# Reshaping a minibinder against archease

The starting design is a helical minibinder of 90 residues that rests its first, second and fourth helices against its target, archease from the Terrabacteria group. Every structure and outcome here is a computed prediction, with no binding measurements behind it.

Target sequence: MRTNPGGYRTFDHTADIGLEAWGPTLAEALRAAADGLQALLVRAGPVRERVRRKFNVRAPDVAALTVAWLNELIFAFDVDFLVFRRFEVRAAAPTELTALGYGETVDRSRHQVGTAVKAATYHDLVVAVDPATTRIRVVLDV

Starting design: DEEVERALRHLRVLERRLRRNVRRGDRRAIVADFLSFYNHLAKAMELVDPSDFGELEEMYRELYRIVERYAGDLIDLREVDEMFERLLGR

Modelled complex:
Amino acid sequence: MRTNPGGYRTFDHTADIGLEAWGPTLAEALRAAADGLQALLVRAGPVRERVRRKFNVRAPDVAALTVAWLNELIFAFDVDFLVFRRFEVRAAAPTELTALGYGETVDRSRHQVGTAVKAATYHDLVVAVDPATTRIRVVLDV
Amino acid sequence: DEEVERALRHLRVLERRLRRNVRRGDRRAIVADFLSFYNHLAKAMELVDPSDFGELEEMYRELYRIVERYAGDLIDLREVDEMFERLLGR
């Protein structure tokens, strides 16, 4: 099994949950953050690639882009009941990303819905873009 | 058209969430909802007839003023407005 470039982890943050994600590029770190969020939204049960959803996200800076990206995924879960198996992410600039998410509508008979994530927030937000790595630390309001 | 109706419904959901966060005093959530609103507005403008852009612009301008008043120091609103103007081709 091929490992994805980048990674993520979660951590406790008072009554909320923190998400750290990283990768060799901004796009890979943003993809890793999206993967981490999906793991919180669906605790168990395989997600199938039944539908494809296109995302176009713009924001005035990389911190805003990161929060907007994760909130687009939370919105897709809340309003469209979509969960994703994987993402393809492109970030040509710190102010714009495009992505494809591959997943399906939540099926309560197969998916164990996890943490009720309300929003990605700016609280203690870190987005560090270095030549060799990008690191994201975001607090998710639960 | 179902796609148009869905896009407009998403805008209304985000407007309501933003206004709720104003009442709660959650300034960072106000900013997050505004950026989500902008991105859904951009999608809606790809789908609707340009003759309907005036109403969408009015929604944007109203929410822009709210964000400016309650959370303007947390986001570069001038940059967002430049993004919006380019979206309109102006």
């Amino acid at each position: 099994m091929r490992t994805n470039p980048g990674g993520y982890r979660t951590f406790d943050h008072t009554a909320d949950i923190g998400l750290e994600a990283w990768g060799p590029t901004l796009a890979e770190a943003l993809r890793a953050a999206a993967d981490g969020l999906q793991a919180l939204l669906v605790r168990a049960g395989p997600v199938r690639e039944r539908v494809r959803r296109k995302f176009n996200v713009r924001a005035p800076d990389v911190a805003a882009l990161t929060v907007a990206w994760l909130n687009e995924l939370i919105f897709a879960f809340d309003v469209d009941f979509l969960v994703f198996r994987r993402f393809e992410v492109r970030a040509a600039a710190p102010t714009e990303l495009t992505a494809l998410g591959y997943g399906e509508t939540v099926d309560r008979s197969r998916h164990q819905v996890g943490t009720a994530v309300k929003a990605a927030t700016y609280h203690d937000l870190v987005v560090a873009v270095d030549p060799a790595t990008t690191r994201i630390r975001v607090v998710l309001d639960v | 058209d179902e796609e148009v109706e869905r896009a407009l419904r998403h805008l209304r959901v985000l407007e309501r969430r933003l206004r709720r966060n104003v009442r709660r005093g959650d300034r960072r959530a106000i900013v997050a909802d505004f950026l989500s609103f902008y991105n859904h507005l951009a999608k809606a403008m790809e789908l609707v007839d340009p003759s309907d852009f005036g109403e969408l612009e009015e929604m944007y301008r109203e929410l822009y003023r709210i964000v400016e008043r309650y959370a303007g120091d947390l986001i570069d609103l001038r940059e967002v407005d430049e993004m919006f103007e380019r979206l309109l081709g102006r």

On binder helix 1, His10, Val13 and Leu14 gather around target Phe75. Helix 2 spans the site: Arg28 and Val31 meet target Tyr122, Leu35 covers target Pro60 and Ala64, Asn39 hydrogen-bonds to the backbone of target Arg58, and His40 to target Glu72. Helix 4 lies against target residues Arg58 to Pro60.

Each candidate carries mutations in the binder and is compared with its parent, the best design so far, called the incumbent.

## Leucine 14 to phenylalanine, lysine 43 to asparagine

Problem: What follows from adding a ring to helix 1 and removing a charge from helix 2?

Solution: Predicted binding is greatly improved, and this candidate becomes the incumbent. Phe14 meets target Phe75 as leucine did, now pairing two aromatic side chains. Lys43 sat near the similarly charged target Arg53, whereas Asn43 has no lasting contact. Better packing and less repulsion are both plausible contributors.

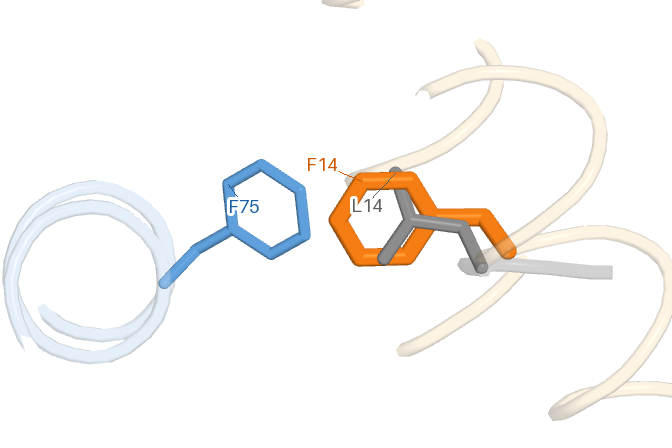
Leucine 14 to phenylalanine beside target Phe75, with the old side chain gray, the new one orange and the target blue. These views use one predicted model apiece and draw its polar contacts as dashes; some don't hold up in repeat predictions, and the text doesn't count them.

## Histidine 10 to tyrosine

Problem: How does a larger ring fare at this helix 1 position?

Solution: It underperforms in silico. Tyr10 keeps histidine's contacts with target Phe75 and Val79 and adds a hydrogen bond to target Asp80, so the contacts do not explain the decline.

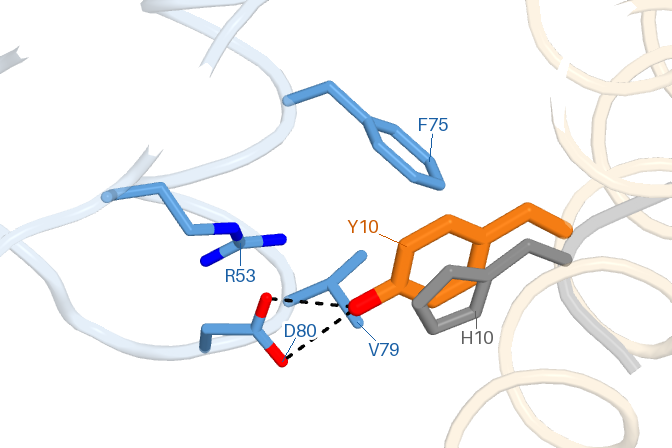
Histidine 10 to tyrosine, with target Arg53, Phe75, Val79 and Asp80.

## Arginine 28 to aspartate, asparagine 39 to tyrosine

Problem: What do a reversed charge and a new ring do to helix 2?

Solution: Predicted binding is sharply reduced, and the binder cannot be placed reliably. Arg28 only grazed target His123, but Asn39 fitted against target Val57 and Arg58 and bonded to the latter's backbone. Tyrosine may be too bulky for that role, though either mutation could be responsible.

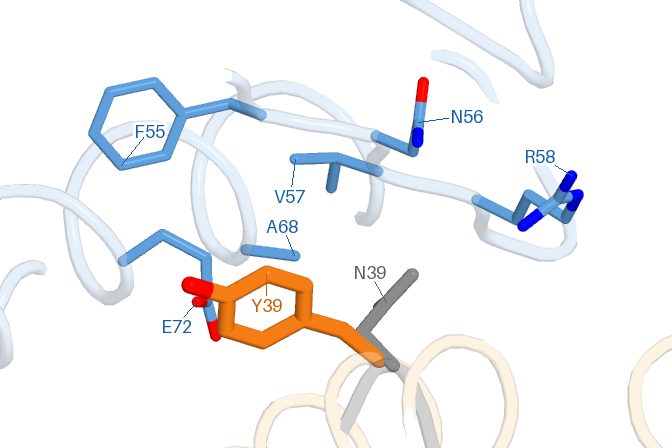
Asparagine 39 to tyrosine, laid onto the incumbent's pose near target Val57, Arg58, Ala68 and Glu72.

## Alanine 32 to leucine, tyrosine 38 to valine

Problem: What if one helix 2 side chain grows while another shrinks?

Solution: The candidate underperforms badly in silico. Ala32 had only a glancing contact with target Asn71, as did Tyr38 with target Arg58. With no dependable model of the new complex, the cause stays open.

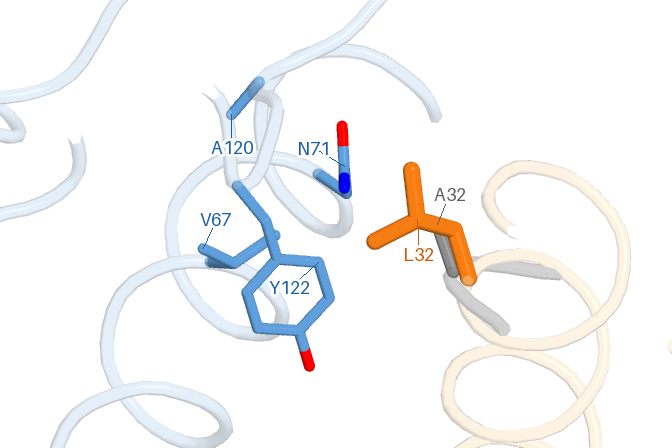
Alanine 32 to leucine, with target Val67, Asn71, Ala120 and Tyr122.

## Arginine 6 to lysine, tyrosine 38 to aspartate

Problem: How does a conservative swap on helix 1 combine with a new acid on helix 2?

Solution: Together they reduce predicted binding. Lys6 retains the salt bridge to target Asp80 without arginine's close approach to target Arg53, and Asp38, like tyrosine, only brushes target Arg58. Elsewhere, binder Asn39 loses its packing against target Arg58, and binder Met83 against target Pro60, which may account for the cost.

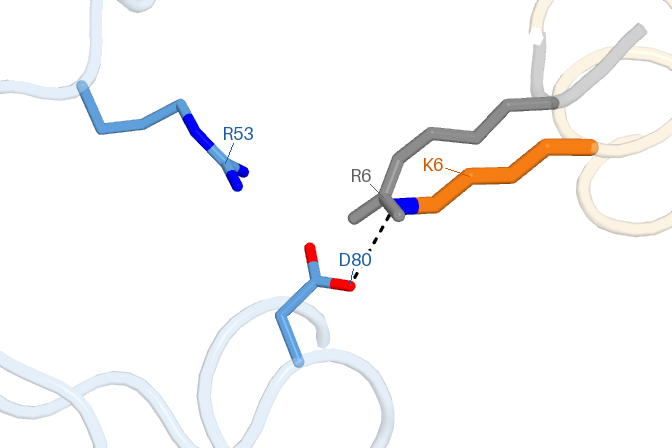
Arginine 6 to lysine, with target Arg53 and Asp80.

## Tyrosine 38 to glutamine, glutamate 46 to aspartate

Problem: What comes of changing two helix 2 residues at the margin of the interface?

Solution: Predicted binding falls steeply, leaving no trustworthy bound arrangement. Tyr38 made little contact with target Arg58, and Glu46 had no regular partner. Tyr38 might support the binder's own structure, but its effect is not isolated here.

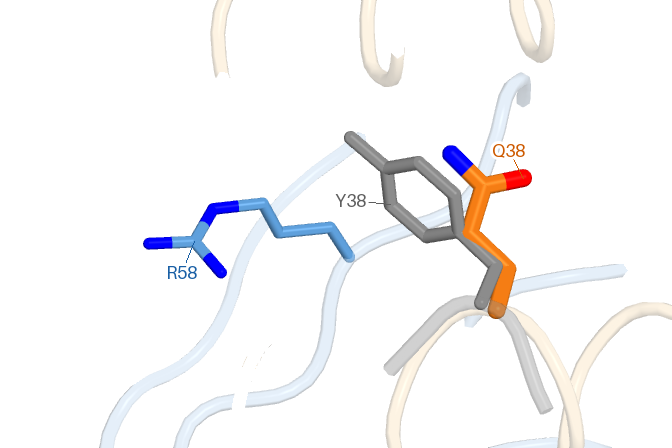
Tyrosine 38 to glutamine beside target Arg58.

## Leucine 35 to phenylalanine, asparagine 39 to phenylalanine

Problem: How does the middle of helix 2 respond to two aromatic rings?

Solution: This candidate heavily underperforms the incumbent in silico, and its position on the target is uncertain. Leu35 rested on target Pro60, and Asn39 on target Val57 and Arg58. A phenylalanine side chain cannot make Asn39's hydrogen bond, and either ring might crowd the surface.

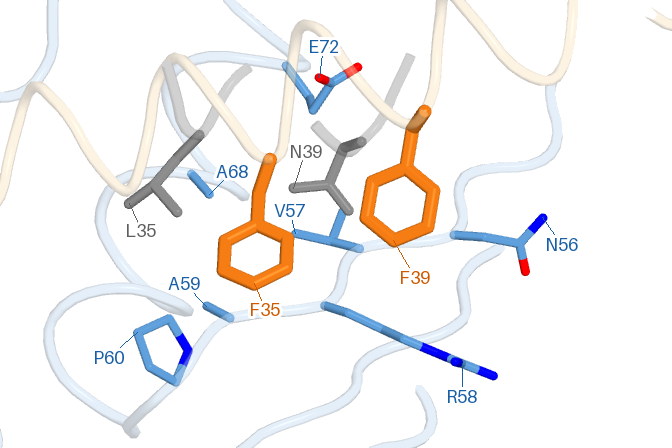
Leucine 35 and asparagine 39 to phenylalanine, with target Val57, Arg58, Ala59 and Pro60.

## Arginine 17 to proline, asparagine 39 to aspartate

Problem: What happens with a proline in helix 1 and an acid in helix 2?

Solution: Predicted binding is much reduced, and no convincing complex emerges. Arg17 only skimmed target Phe75, but proline tends to disrupt helices. Aspartate, meanwhile, alters the group that bonded to the backbone of target Arg58. Either could do harm.

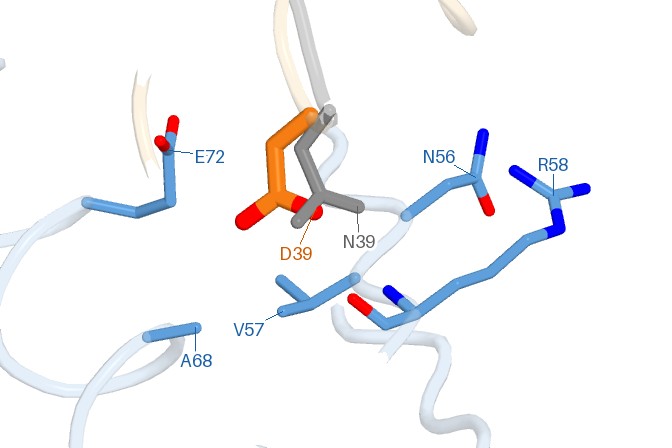
Asparagine 39 to aspartate, laid onto the incumbent's pose near target Val57, Arg58 and Glu72.

## Asparagine 39 to aspartate

Problem: What does this mutation do alone?

Solution: It is enough to reduce predicted binding severely, again without a reliable placement. Aspartate is about the size of asparagine, which points to chemistry. It lacks the amide's hydrogen bond donor, probably needed by the backbone of target Arg58, and would bring negative charge near target Glu72.

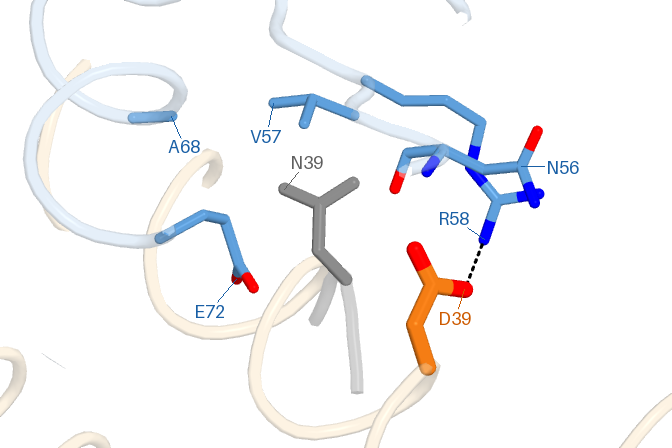
Asparagine 39 to aspartate, with target Asn56, Val57, Arg58, Ala68 and Glu72.

## Histidine 10 to isoleucine

Problem: How does a branched hydrocarbon compare with a polar ring on helix 1?

Solution: Isoleucine outperforms histidine in silico and is carried forward. Ile10 stays on target Phe75 but gives up target Val79, while binder Leu35 gains packing against target Tyr122, and binder His40 against target Glu72. A compact nonpolar side chain may let the binder settle more comfortably around the target's ring.

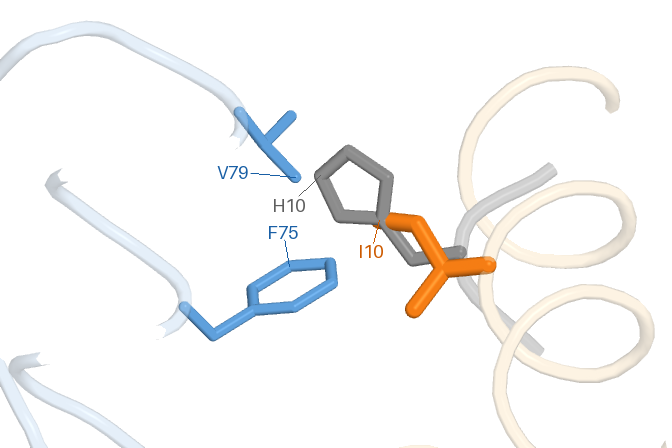
Histidine 10 to isoleucine, with target Phe75 and Val79.

## Phenylalanine 14 to leucine, serine 36 to threonine

Problem: What results from restoring leucine on helix 1 while adding a methyl group on helix 2?

Solution: Predicted binding drops a long way. Leu14 still meets target Phe75, and Thr36 joins it, where serine lightly touched target Asn71 and Glu72. Binder Arg17 and Arg28 gain salt bridges to target Asp78 and Asp16, respectively, but some packing on target Tyr122, Ala64 and Pro60 disappears. This suggests an unfavorable shift across the site.

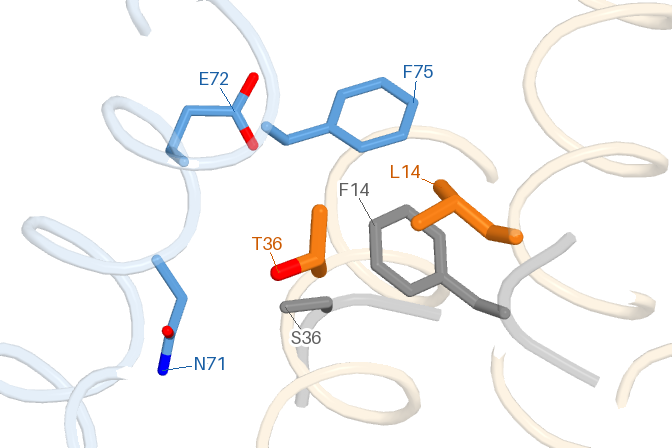
Phenylalanine 14 to leucine and serine 36 to threonine, with target Asn71, Glu72 and Phe75.

## Arginine 28 to tyrosine, aspartate 52 to glutamate

Problem: What is the effect of a ring early in helix 2 and a longer acid in helix 3?

Solution: Predicted binding is improved, and both mutations enter the incumbent. Tyr28 lies against target Tyr122 and His123, as arginine did, and a ring may suit those aromatic neighbors better. Position 52 has no persistent target contact in either form, although a contribution cannot be excluded.

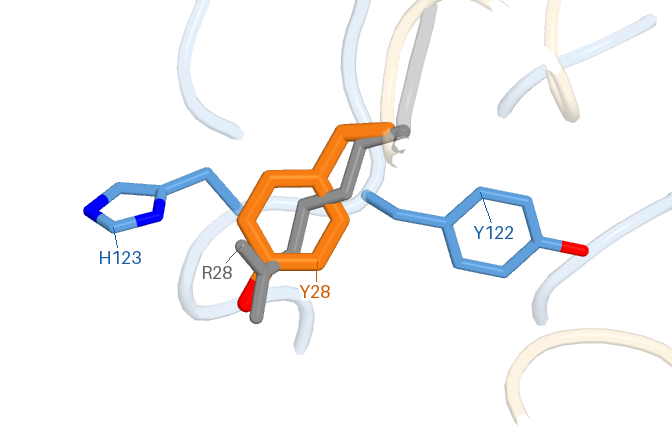
Arginine 28 to tyrosine, with target Tyr122 and His123.

## Isoleucine 10 to tyrosine

Problem: How does tyrosine measure up against isoleucine on helix 1?

Solution: It underperforms in silico. Tyr10 keeps target Phe75, reaches target Val79 and hydrogen-bonds to target Asp80, but binder Arg6 loses its salt bridge to that same aspartate. The added contacts may not repay the cost of fitting a larger residue.

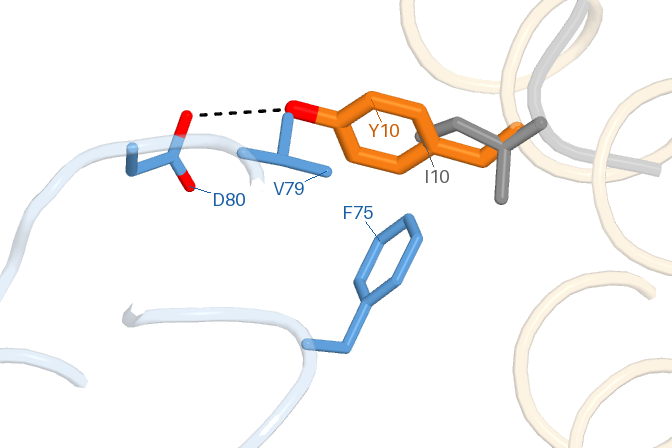
Isoleucine 10 to tyrosine, with target Phe75, Val79 and Asp80.

## Phenylalanine 14 to leucine

Problem: What does the original leucine do when it returns by itself?

Solution: Predicted binding is greatly reduced. Both side chains touch target Phe75, though with leucine binder Met83 slips off target Pro60. This isolates the value of Phe14, whose broad, flat ring probably matches the target's ring better.

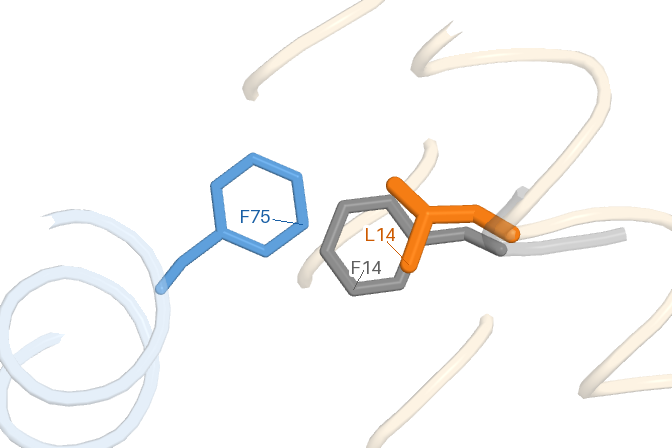
Phenylalanine 14 to leucine beside target Phe75.

## Isoleucine 10 to tyrosine, phenylalanine 37 to tyrosine

Problem: How does Tyr10 behave alongside a new tyrosine on helix 2?

Solution: The pair underperforms the incumbent in silico. Tyr10 adds target Val79 to its contact with target Phe75, and the salt bridge from binder Arg6 to target Asp80 is again lost. Neither residue at position 37 engages the target steadily, so the result is consistent with the effect of Tyr10 alone.

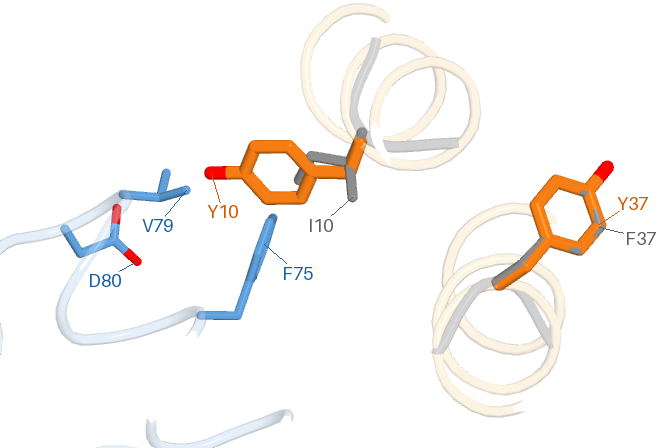
Isoleucine 10 and phenylalanine 37 to tyrosine, with target Phe75, Val79 and Asp80.

## Phenylalanine 14 to methionine

Problem: What happens when a flexible nonpolar chain replaces this helix 1 ring?

Solution: Predicted binding is reduced, though less than with leucine. Met14 maintains the contact with target Phe75. Its pliable, sulfur-containing chain may recover part of what a ring offers an aromatic partner.

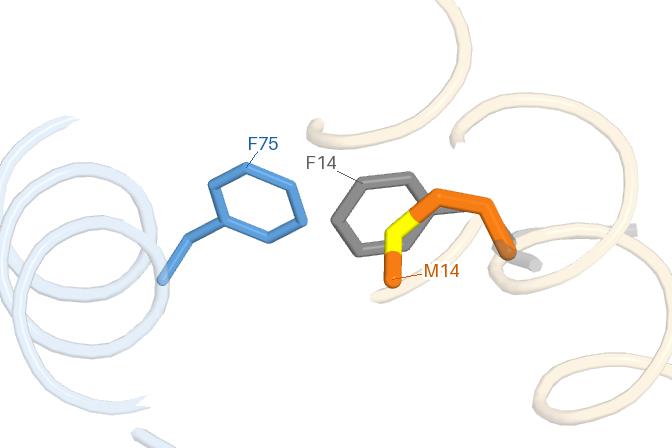
Phenylalanine 14 to methionine beside target Phe75.

## Leucine 35 to tyrosine, glutamate 79 to leucine, valine 80 to isoleucine

Problem: What do a ring on helix 2 and a greasier helix 4 bring?

Solution: The candidate underperforms by a wide margin in silico. Tyr35 keeps leucine's contacts with target Ala64 and Tyr122 and adds target Pro60. Binder Leu79 stays on that proline, but binder Ile80 and Ile75 lose it. Crowding there may outweigh a new salt bridge between binder Glu46 and target Arg58, although no single mutation can be blamed.

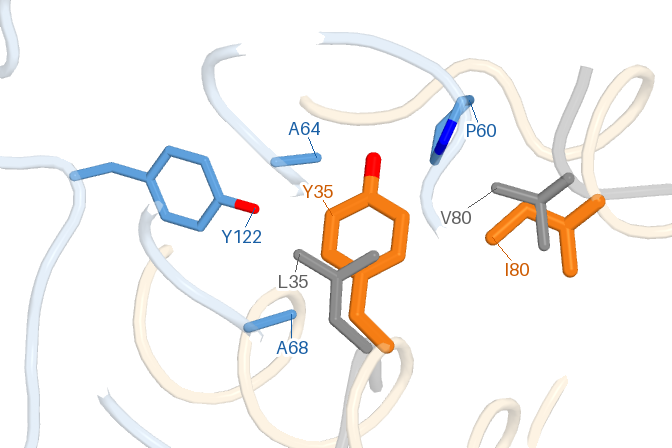
Leucine 35 to tyrosine and valine 80 to isoleucine, with target Pro60, Ala64, Ala68 and Tyr122.

## Tyrosine 28 to histidine, alanine 32 to methionine, leucine 35 to isoleucine

Problem: What follows from redistributing bulk along one face of helix 2?

Solution: Predicted binding is improved, and all three mutations are kept. Ala32 scarcely reached the target, whereas Met32 nestles against target Val67 and Tyr122. His28 holds target Tyr122 but releases His123, and Ile35 trades target Ala64 and Tyr122 for Pro60, which binder Met83 leaves. Methionine may fill spare room, but the gain belongs to the combination.

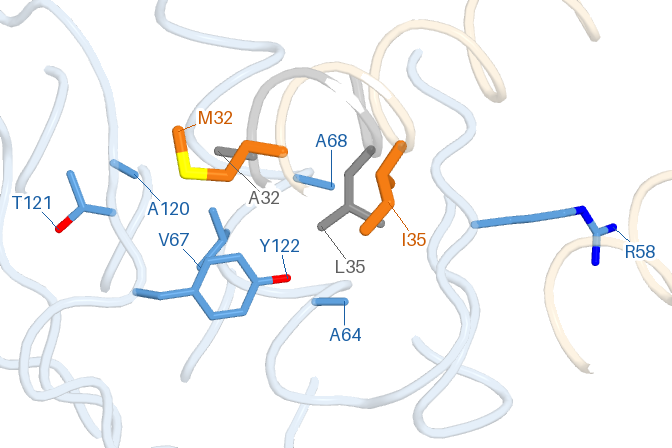
Alanine 32 to methionine and leucine 35 to isoleucine, with target Ala64, Val67, Ala68 and Tyr122.

## The final design

This last incumbent is the best overall, and it far outperforms the starting design in silico.

Final sequence: DEEVERALRILRVFERRLRRNVRRGDRHAIVMDFISFYNHLANAMELVDPSEFGELEEMYRELYRIVERYAGDLIDLREVDEMFERLLGR

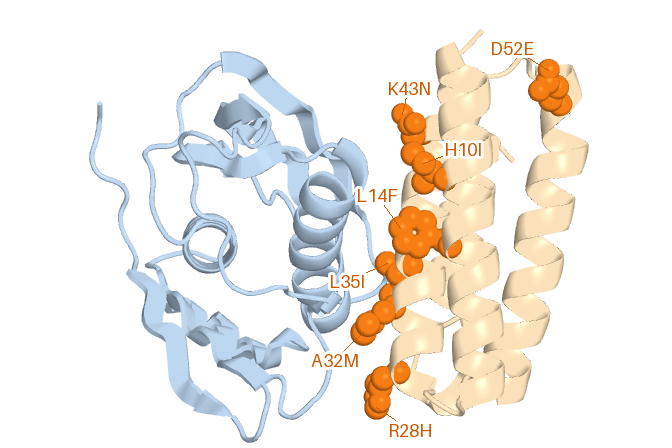
The final complex, with the target pale blue, the binder pale orange and side chains that differ from the start as orange spheres.

## What this target wants from a binder

The predictions favor nonpolar packing around target Phe75, with an aromatic Phe14 and a compact Ile10. Nearby, binder Arg6 pairs with target Asp80, and binder His40 hydrogen-bonds to target Glu72. They also favor a neutral amide at binder position 39, where asparagine bonds to the backbone of target Arg58.

Across target Tyr122, Val67 and Pro60, the preferred combination is binder His28, Met32 and Ile35, alongside the original Val31. Binder Ile75, Glu79 and Val80 complete the cover of target Pro60, while binder Met83 rests on target Arg58 and Ala59.

In the binder, the predictions argue against aspartate at 39, tyrosine at 10, and leucine or methionine at 14. Rings at 35 or 39 and replacements for Tyr38 also fare poorly, though they appear only with other mutations. Extra hydrogen bonds and salt bridges do not reliably improve predicted binding here, especially when existing contacts are lost along the way.